Designing a minibinder against CsgE

The chemical problem at this site is how to cover a greasy patch while accommodating the polar, often acidic groups around it. Our target is CsgE, a curli production assembly/transport component from Hymenobacter, and the patch lies where its strands meet a helix.

Here is the target: MASQRQRAKLGPEASGLVLDQTITKIGHDFYDQFYSRWEAPNGIDDFTVVIGEKPSRGNNAIITVTVNNEQLLEFPLQGKEEIIMDASQQAIEIASNSLQESFNLSQQLERGNKQALETY

And here is the 69-residue starting binder: QPKRYFRLSKRGPLSPSLAKRVYNLMRFILKAYGYEELERLIERIVEAYERGDYEEAERLAREYQRLVQ

The predicted pose of the binder on its target:
């Protein structure tokens, strides 16, 4: 059990953070599925992903996914294993692609700045 | 579940690729809760993104946001 919580910290390529701020069993199950299959995008080692939960009434969880202080997702989730598994996999893909797009943009800006300096 | 929980969380622009992924997740969740009208609207949004009709996708997204307020 404890070893799964450290997967994102194994080796240099897994140095980003995936944090659990969920409250309910549904939220914890979502986080566990997210964390267990999360892999940092290649070449991206400085990030924080927070899996959180907003208060709600009834037997459901309002899941939030925040990447580098920008909330990307907020959705209700009821406790069915198949739904939690699929939603967590899609959330992984969204968070990973968001990180990749931010990384690609920053590389383009660095290259553009270098080009402008060279032309002066 | 109140419809407002199905609104798009990020308010700034999303790339077409990321927007499609976010809408596909919302479609999956809406289907699980049985919101067929909203699910069909998202299908139209995703289809517009796939054919590159971003003006239509944005128009339909505004309609979606009005329905989930």
């Amino acid at each position: 059990m404890a070893s799964q919580r450290q997967r994102a910290k194994l080796g240099p390529e897994a140095s980003g953070l995936v944090l659990d701020q969920t409250i309910t069993k549904i939220g914890h199950d979502f986080y566990d599925q997210f964390y267990s299959r999360w892999e940092a995008p290649n070449g991206i080692d400085d990030f924080t992903v927070v899996i959180g939960e907003k208060p709600s009434r009834g037997n459901n969880a309002i899941i939030t996914v925040t990447v580098n202080n920008e909330q990307l997702l907020e959705f209700p989730l009821q406790g069915k294993e198949e739904i939690i598994m699929d939603a967590s996999q899609q959330a992984i893909e969204i968070a990973s692609n968001s990180l990749q797009e931010s990384f690609n943009l920053s590389q383009q800006l660095e290259r553009g700045n270098k080009q402008a300096l060279e032309t002066y | 579940q109140p419809k407002r929980y199905f609104r798009l969380s990020k308010r700034g622009p999303l790339s077409p690729s990321l927007a499609k992924r976010v809408y596909n997740l919302m479609r999956f969740i809406l289907k699980a809760y049985g919101y067929e009208e909203l699910e069909r609207l998202i299908e139209r949004i995703v289809e517009a993104y796939e054919r590159g009709d971003y003006e239509e996708a944005e128009r339909l997204a505004r309609e979606y946001q009005r329905l989930v307020q």

Every structure and binding outcome here is computed, and none is measured. The binder lays its first helix across the patch, while the preceding loop runs along the target's strands. Each trial modifies the current lead, initially this starting design.

1. Relative to the current lead, S9M with N24Q is predicted to leave complex formation about the same. In the binder's loop, methionine gives up serine's hydrogen bond to target Q71 but rests against L73 and E74, perhaps an even trade. Binder position 24 only grazes target Q90 either way. Neither substitution is kept.

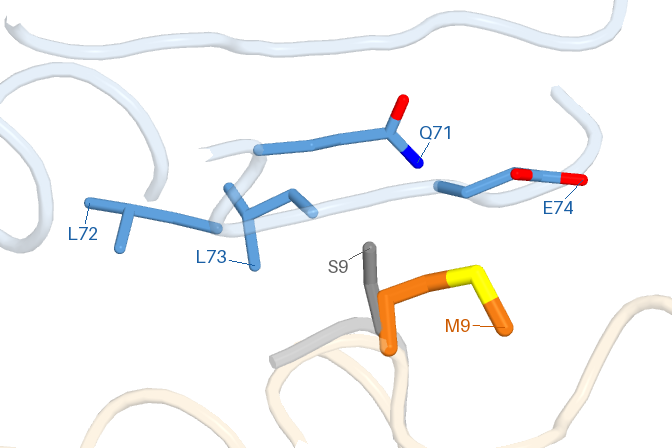
S9M beside target Q71, L73 and E74, with the old side chain gray, the new one orange and target residues blue. Throughout, dashed lines are the polar contacts of just the one model drawn; the discussion ignores those that don't recur across predictions.

2. Here's the takeaway for L18K with L25F: predicted binding deteriorates sharply. On the first helix, K18 trades contact with target I94 for a salt bridge to E70. F25 keeps leucine's neighbors but loses its backbone hydrogen bond to target Q90, and binder R21 loses its salt bridge to target E93. The added charge and bulk may unsettle the helix.

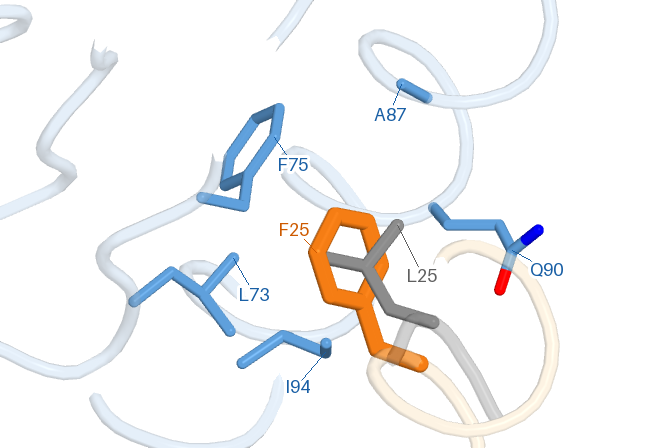
L25F among target L73, F75, A87, Q90 and I94.

3. The computed binding call for L25K with F28Y is a large loss. Binder L25 normally nestles among target L73, F75, A87, Q90 and I94, while F28 covers target I83 and D86. The variant cannot be placed reliably, so new contacts are unknown, but burying lysine's charge there would plausibly be costly.

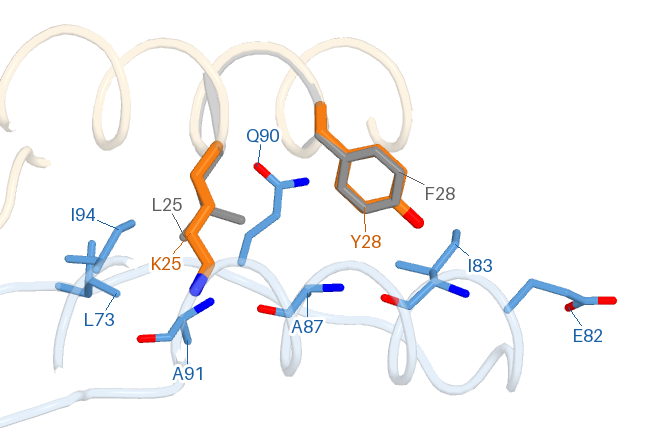
L25K and F28Y laid onto the earlier pose, near target L73, I83, A87 and I94.

4. With S9D and V22D, this binder is predicted to grip the target far worse. Both original residues touch target L73, and V22 also meets target I94. No dependable arrangement emerges. A likely difficulty is that aspartate needs water or a polar partner, which those hydrocarbon side chains cannot supply.

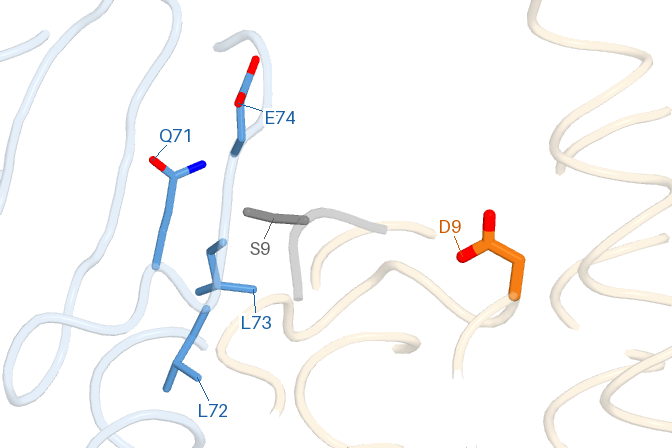
S9D laid onto the earlier pose, beside target Q71, L72, L73 and E74.

5. Relative to the current lead, S15D with L25Y is predicted to strongly disfavor complex formation. Binder S15 hydrogen-bonds to target E101, which aspartate might repel, and tyrosine may crowd the hydrophobic space that L25 fills. Both ideas are inferences, since the variant's placement is uncertain.

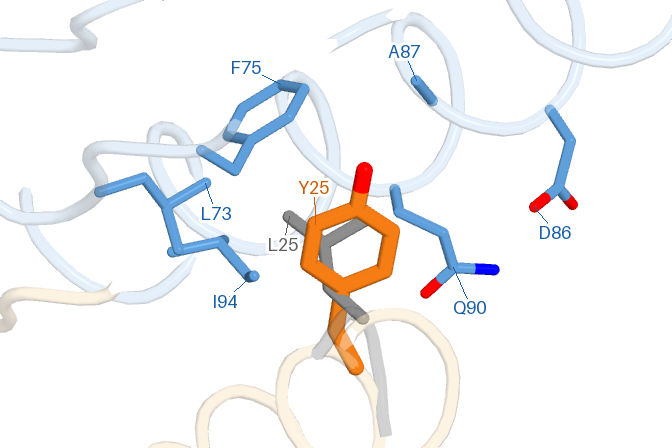
L25Y among target L73, F75, A87, Q90 and I94.

6. The takeaway for L18V with M26D is that modelled binding deteriorates greatly. The shorter valine leaves target I94 and S98 for N97. Binder M26 only brushes target F75, and aspartate there finds no lasting partner. Reduced hydrophobic cover and a charge beside the patch could both contribute.

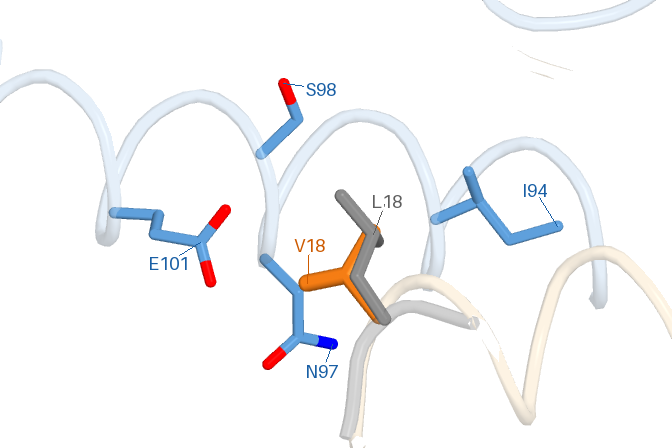
L18V near target I94, N97, S98 and E101.

7. For F6I with F28Y, the predicted binding call is a heavy loss. Binder Y28 retains target I83 and D86 and adds a hydrogen bond to D86, but loop position 6 lets go of target P76. The binder shifts, and its L25 loses the backbone bond to target Q90. An extra hydrogen bond, then, need not mean a better interface.

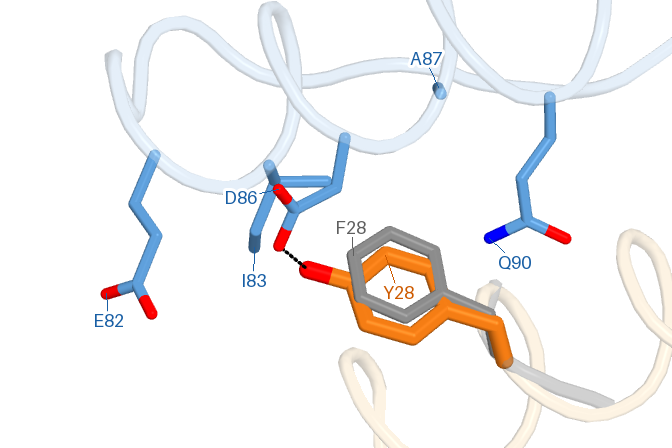
F28Y beside target I83, D86, A87 and Q90.

8. With K10D and M26F, the binder is expected to grip about the same. Loop position 10 exchanges its salt bridge to target E70 for a backbone hydrogen bond with Q71, and binder F26 settles against target L73 and F75. The loop also gains backbone bonds to target E74 and F75, while binder S9 loses its bond to Q71. These changes apparently cancel, and the current lead stays.

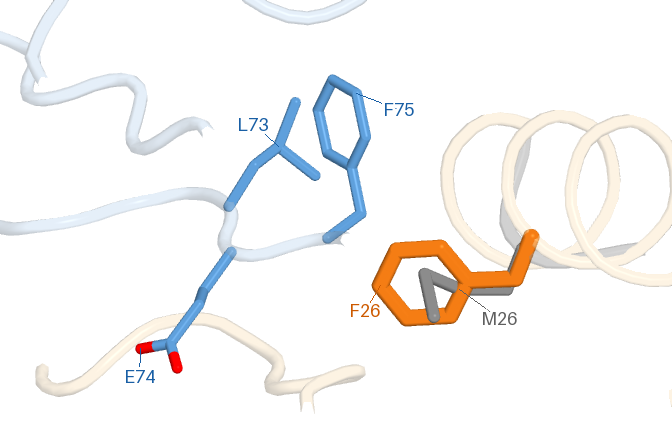
M26F next to target L73, E74 and F75.

9. Against the current lead, L18N with Y33N seems to disfavor complex formation in the prediction. Binder N18 touches target N97 instead of I94 and S98. Farther along the helix, N33 hydrogen-bonds to target N60 but surrenders tyrosine's packing against P76 and Q78. Small amides may cover these surfaces too sparsely.

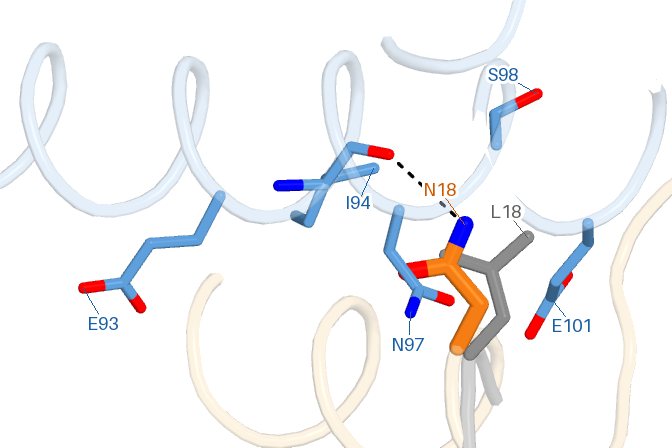
L18N near target I94, N97 and S98.

10. Here's the takeaway for S9K with Y33I: computed binding deteriorates. Lysine merely skims target Q71, without serine's hydrogen bond or its contact with target L73. Isoleucine keeps target P76 but no longer reaches Q78. Both positions give something up, which probably accounts for the decline.

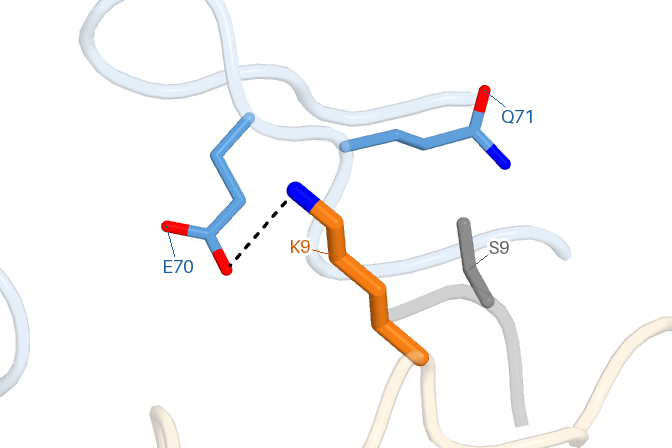
S9K near target E70 and Q71, with the old binder laid onto the new pose.

11. The modelled binding call for Q1N with Y33F is essentially no change. The binder's first residue loses only glancing contacts with target R57 and N60. Binder F33 retains target P76 and Q78 and also touches N60, suggesting that the ring matters more than the hydroxyl. We still carry the starting design forward.

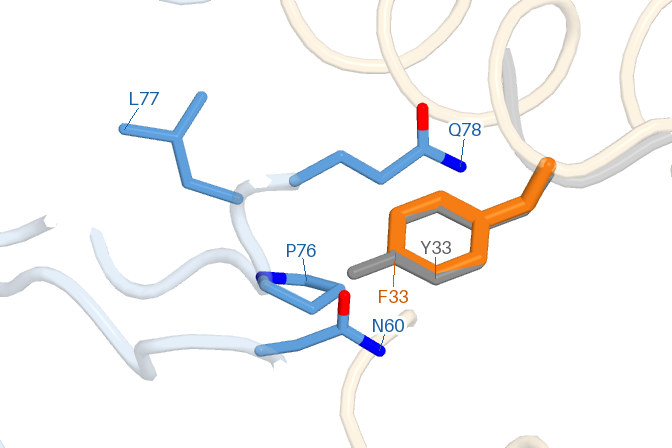
Y33F beside target N60, P76, L77 and Q78.

12. With Y5Q and E47K, this binder is predicted to grip better. In the loop, Q5 keeps target P76 and exchanges packing against I62 for a hydrogen bond to N60, a natural pairing of amides. Binder R11 gains a salt bridge to target E70, and binder S9 bonds to the target's Q71 backbone. Position 47, on the second helix, has no lasting contact either way, though its charge reversal might suit this acidic site. Both substitutions enter the current lead, their contributions unseparated.

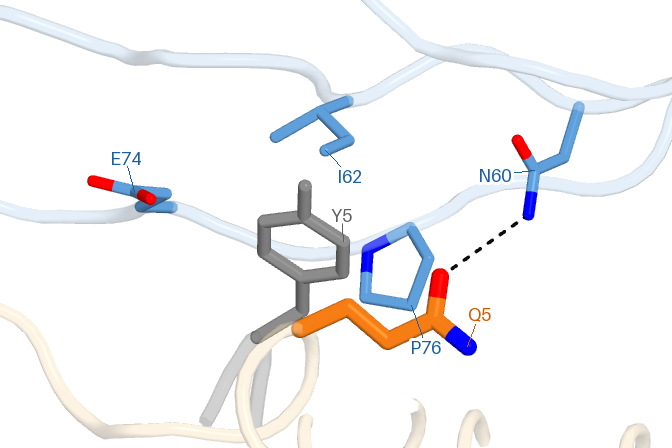
Y5Q among target N60, I62, E74 and P76.

13. Relative to this new lead, L18Q with V68T is predicted to disfavor complex formation. Glutamine replaces leucine's packing against target I94 and S98 with a hydrogen bond to the I94 backbone and contact with N97. Binder position 68, on the third helix, stays out of contact. The newly gained bonds from binder S9 and R11 disappear, which may explain the setback.

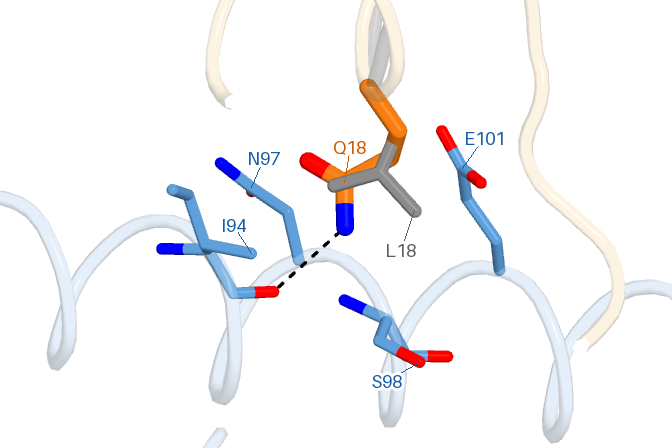
L18Q near target I94, N97, S98 and E101.

14. The takeaway for L18Q with R21L is that predicted binding improves. Q18 again bonds to the backbone of target I94, while L21 forfeits arginine's salt bridge to target E93 but still covers I94 and N97. Binder S9 switches its backbone partners from target Q71 to L73 and E74, and binder R11 bonds to the target's L72 backbone. Since L18Q fared differently alongside V68T, its value may depend on its neighbors. This pair joins the current lead.

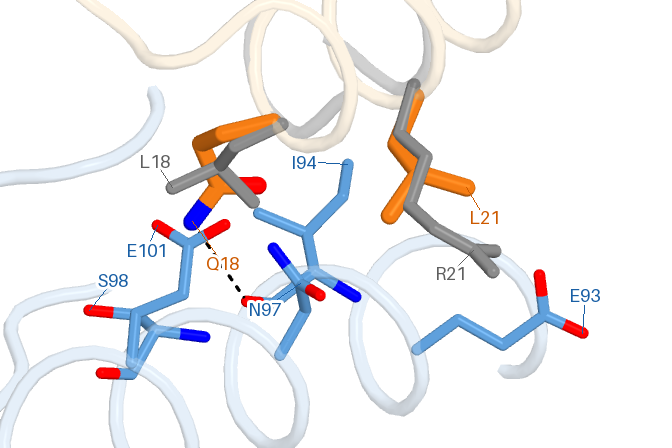
L18Q and R21L beside target E93, I94, N97 and S98.

15. The computed binding call for Q18L with L21Q is a loss. Binder L18 recovers its packing against target I94 and S98, and Q21 touches target I94 and hydrogen-bonds to N97. Yet the loop loses its bonds to the target's L72 and L73 backbone. These two helix positions may together influence how the loop sits.

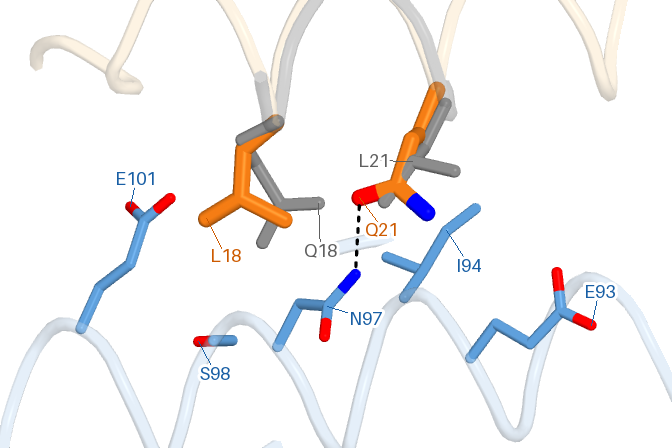
Q18L and L21Q beside target E93, I94, N97 and S98.

16. With S9T and L25I, the binder is expected to grip far worse. S9 had bonded to target Q71, L73 and E74, and L25 had filled the space between strand and helix. The variant yields no trustworthy complex. Both replacements branch next to the backbone, so the difficulty may be one of shape.

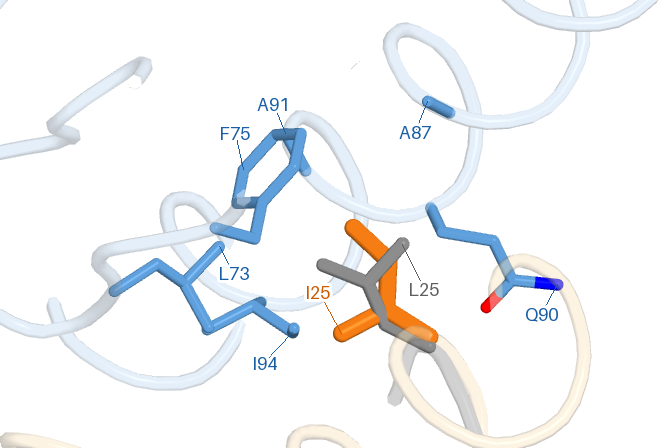
L25I among target L73, F75, A87, Q90 and I94.

17. Compared with the current lead, S17Y with I29W is predicted to greatly disfavor complex formation. On the first helix, S17 hydrogen-bonds to target N97, and I29 lies against target F75 and P76. Large rings may not fit these places, although the variant's position is too uncertain to show a clash.

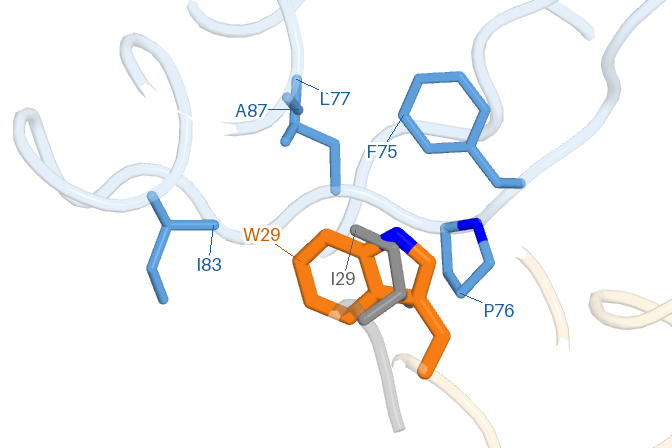
I29W near target F75, P76, L77 and I83.

18. Here's the takeaway for L21Y with L25W: modelled binding deteriorates severely. Both leucines touch target I94, with L25 also reaching across to target L73 and F75. There is no reliable new structure to inspect, but two bulky aromatics could hold the helix away from the surface.

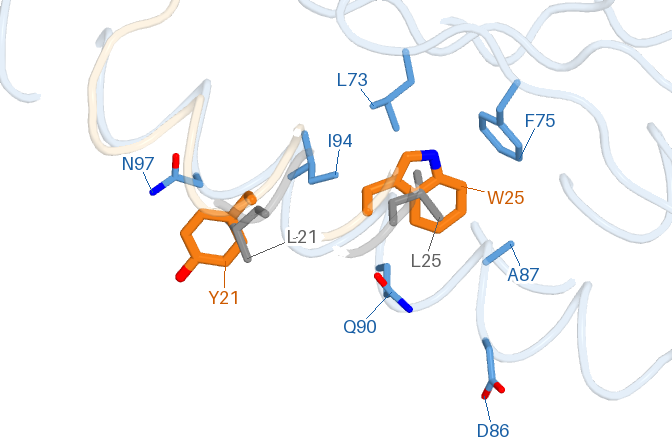
L25W and L21Y near target L73, F75, Q90, I94 and N97.

19. For S15T with L21F, the predicted binding call is a large loss. Threonine's extra methyl might disturb serine's hydrogen bond to target E101, and phenylalanine might fit poorly where leucine meets target I94 and N97. With the binder's placement unresolved, contacts cannot settle the cause.

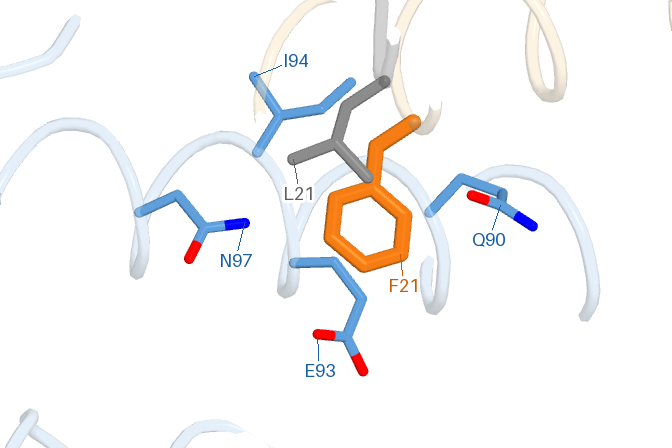
L21F beside target Q90, E93, I94 and N97.

The best design overall comes from trial 14 and carries Y5Q, L18Q, R21L and E47K. It is predicted to bind far better than the start, with a confidently modelled interface.

Here is its sequence: QPKRQFRLSKRGPLSPSQAKLVYNLMRFILKAYGYEELERLIERIVKAYERGDYEEAERLAREYQRLVQ

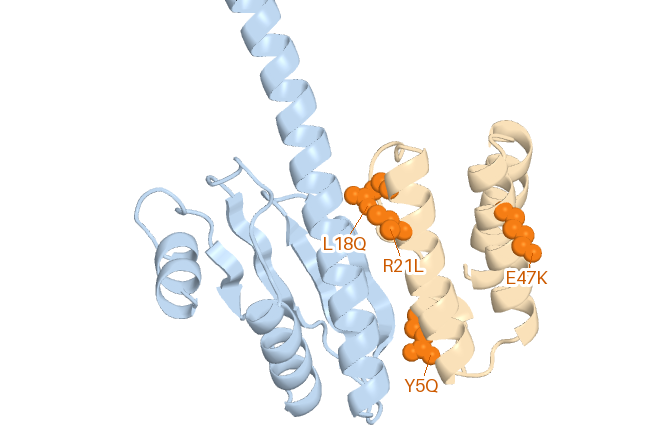
The final complex, with the target pale blue, the binder pale orange and side chains that differ from the start as orange spheres.

So what does this target want? The predictions favor a hydrophobic helix face, with binder L25 at its center, L21 and V22 against target I94, F28 against target I83, and I29 against target F75 and P76. At binder position 33, either tyrosine or phenylalanine appears acceptable.

Around that core, they favor polar partners: binder Q5 for target N60, R11 for target E70, S15 for target E101, S17 for target N97, and a small S9 along the strand, although methionine was tolerated there earlier. Binder Q18 is favored in combination with L21.

The predictions argue against charge at binder positions 18, 22 and 25, large rings at 21, 25 and 29, and shorter side chains at 18. Those warnings all come from paired substitutions, so individual blame is uncertain. Still, every variant that replaces L25 is predicted to bind far worse, making that leucine the first residue to preserve.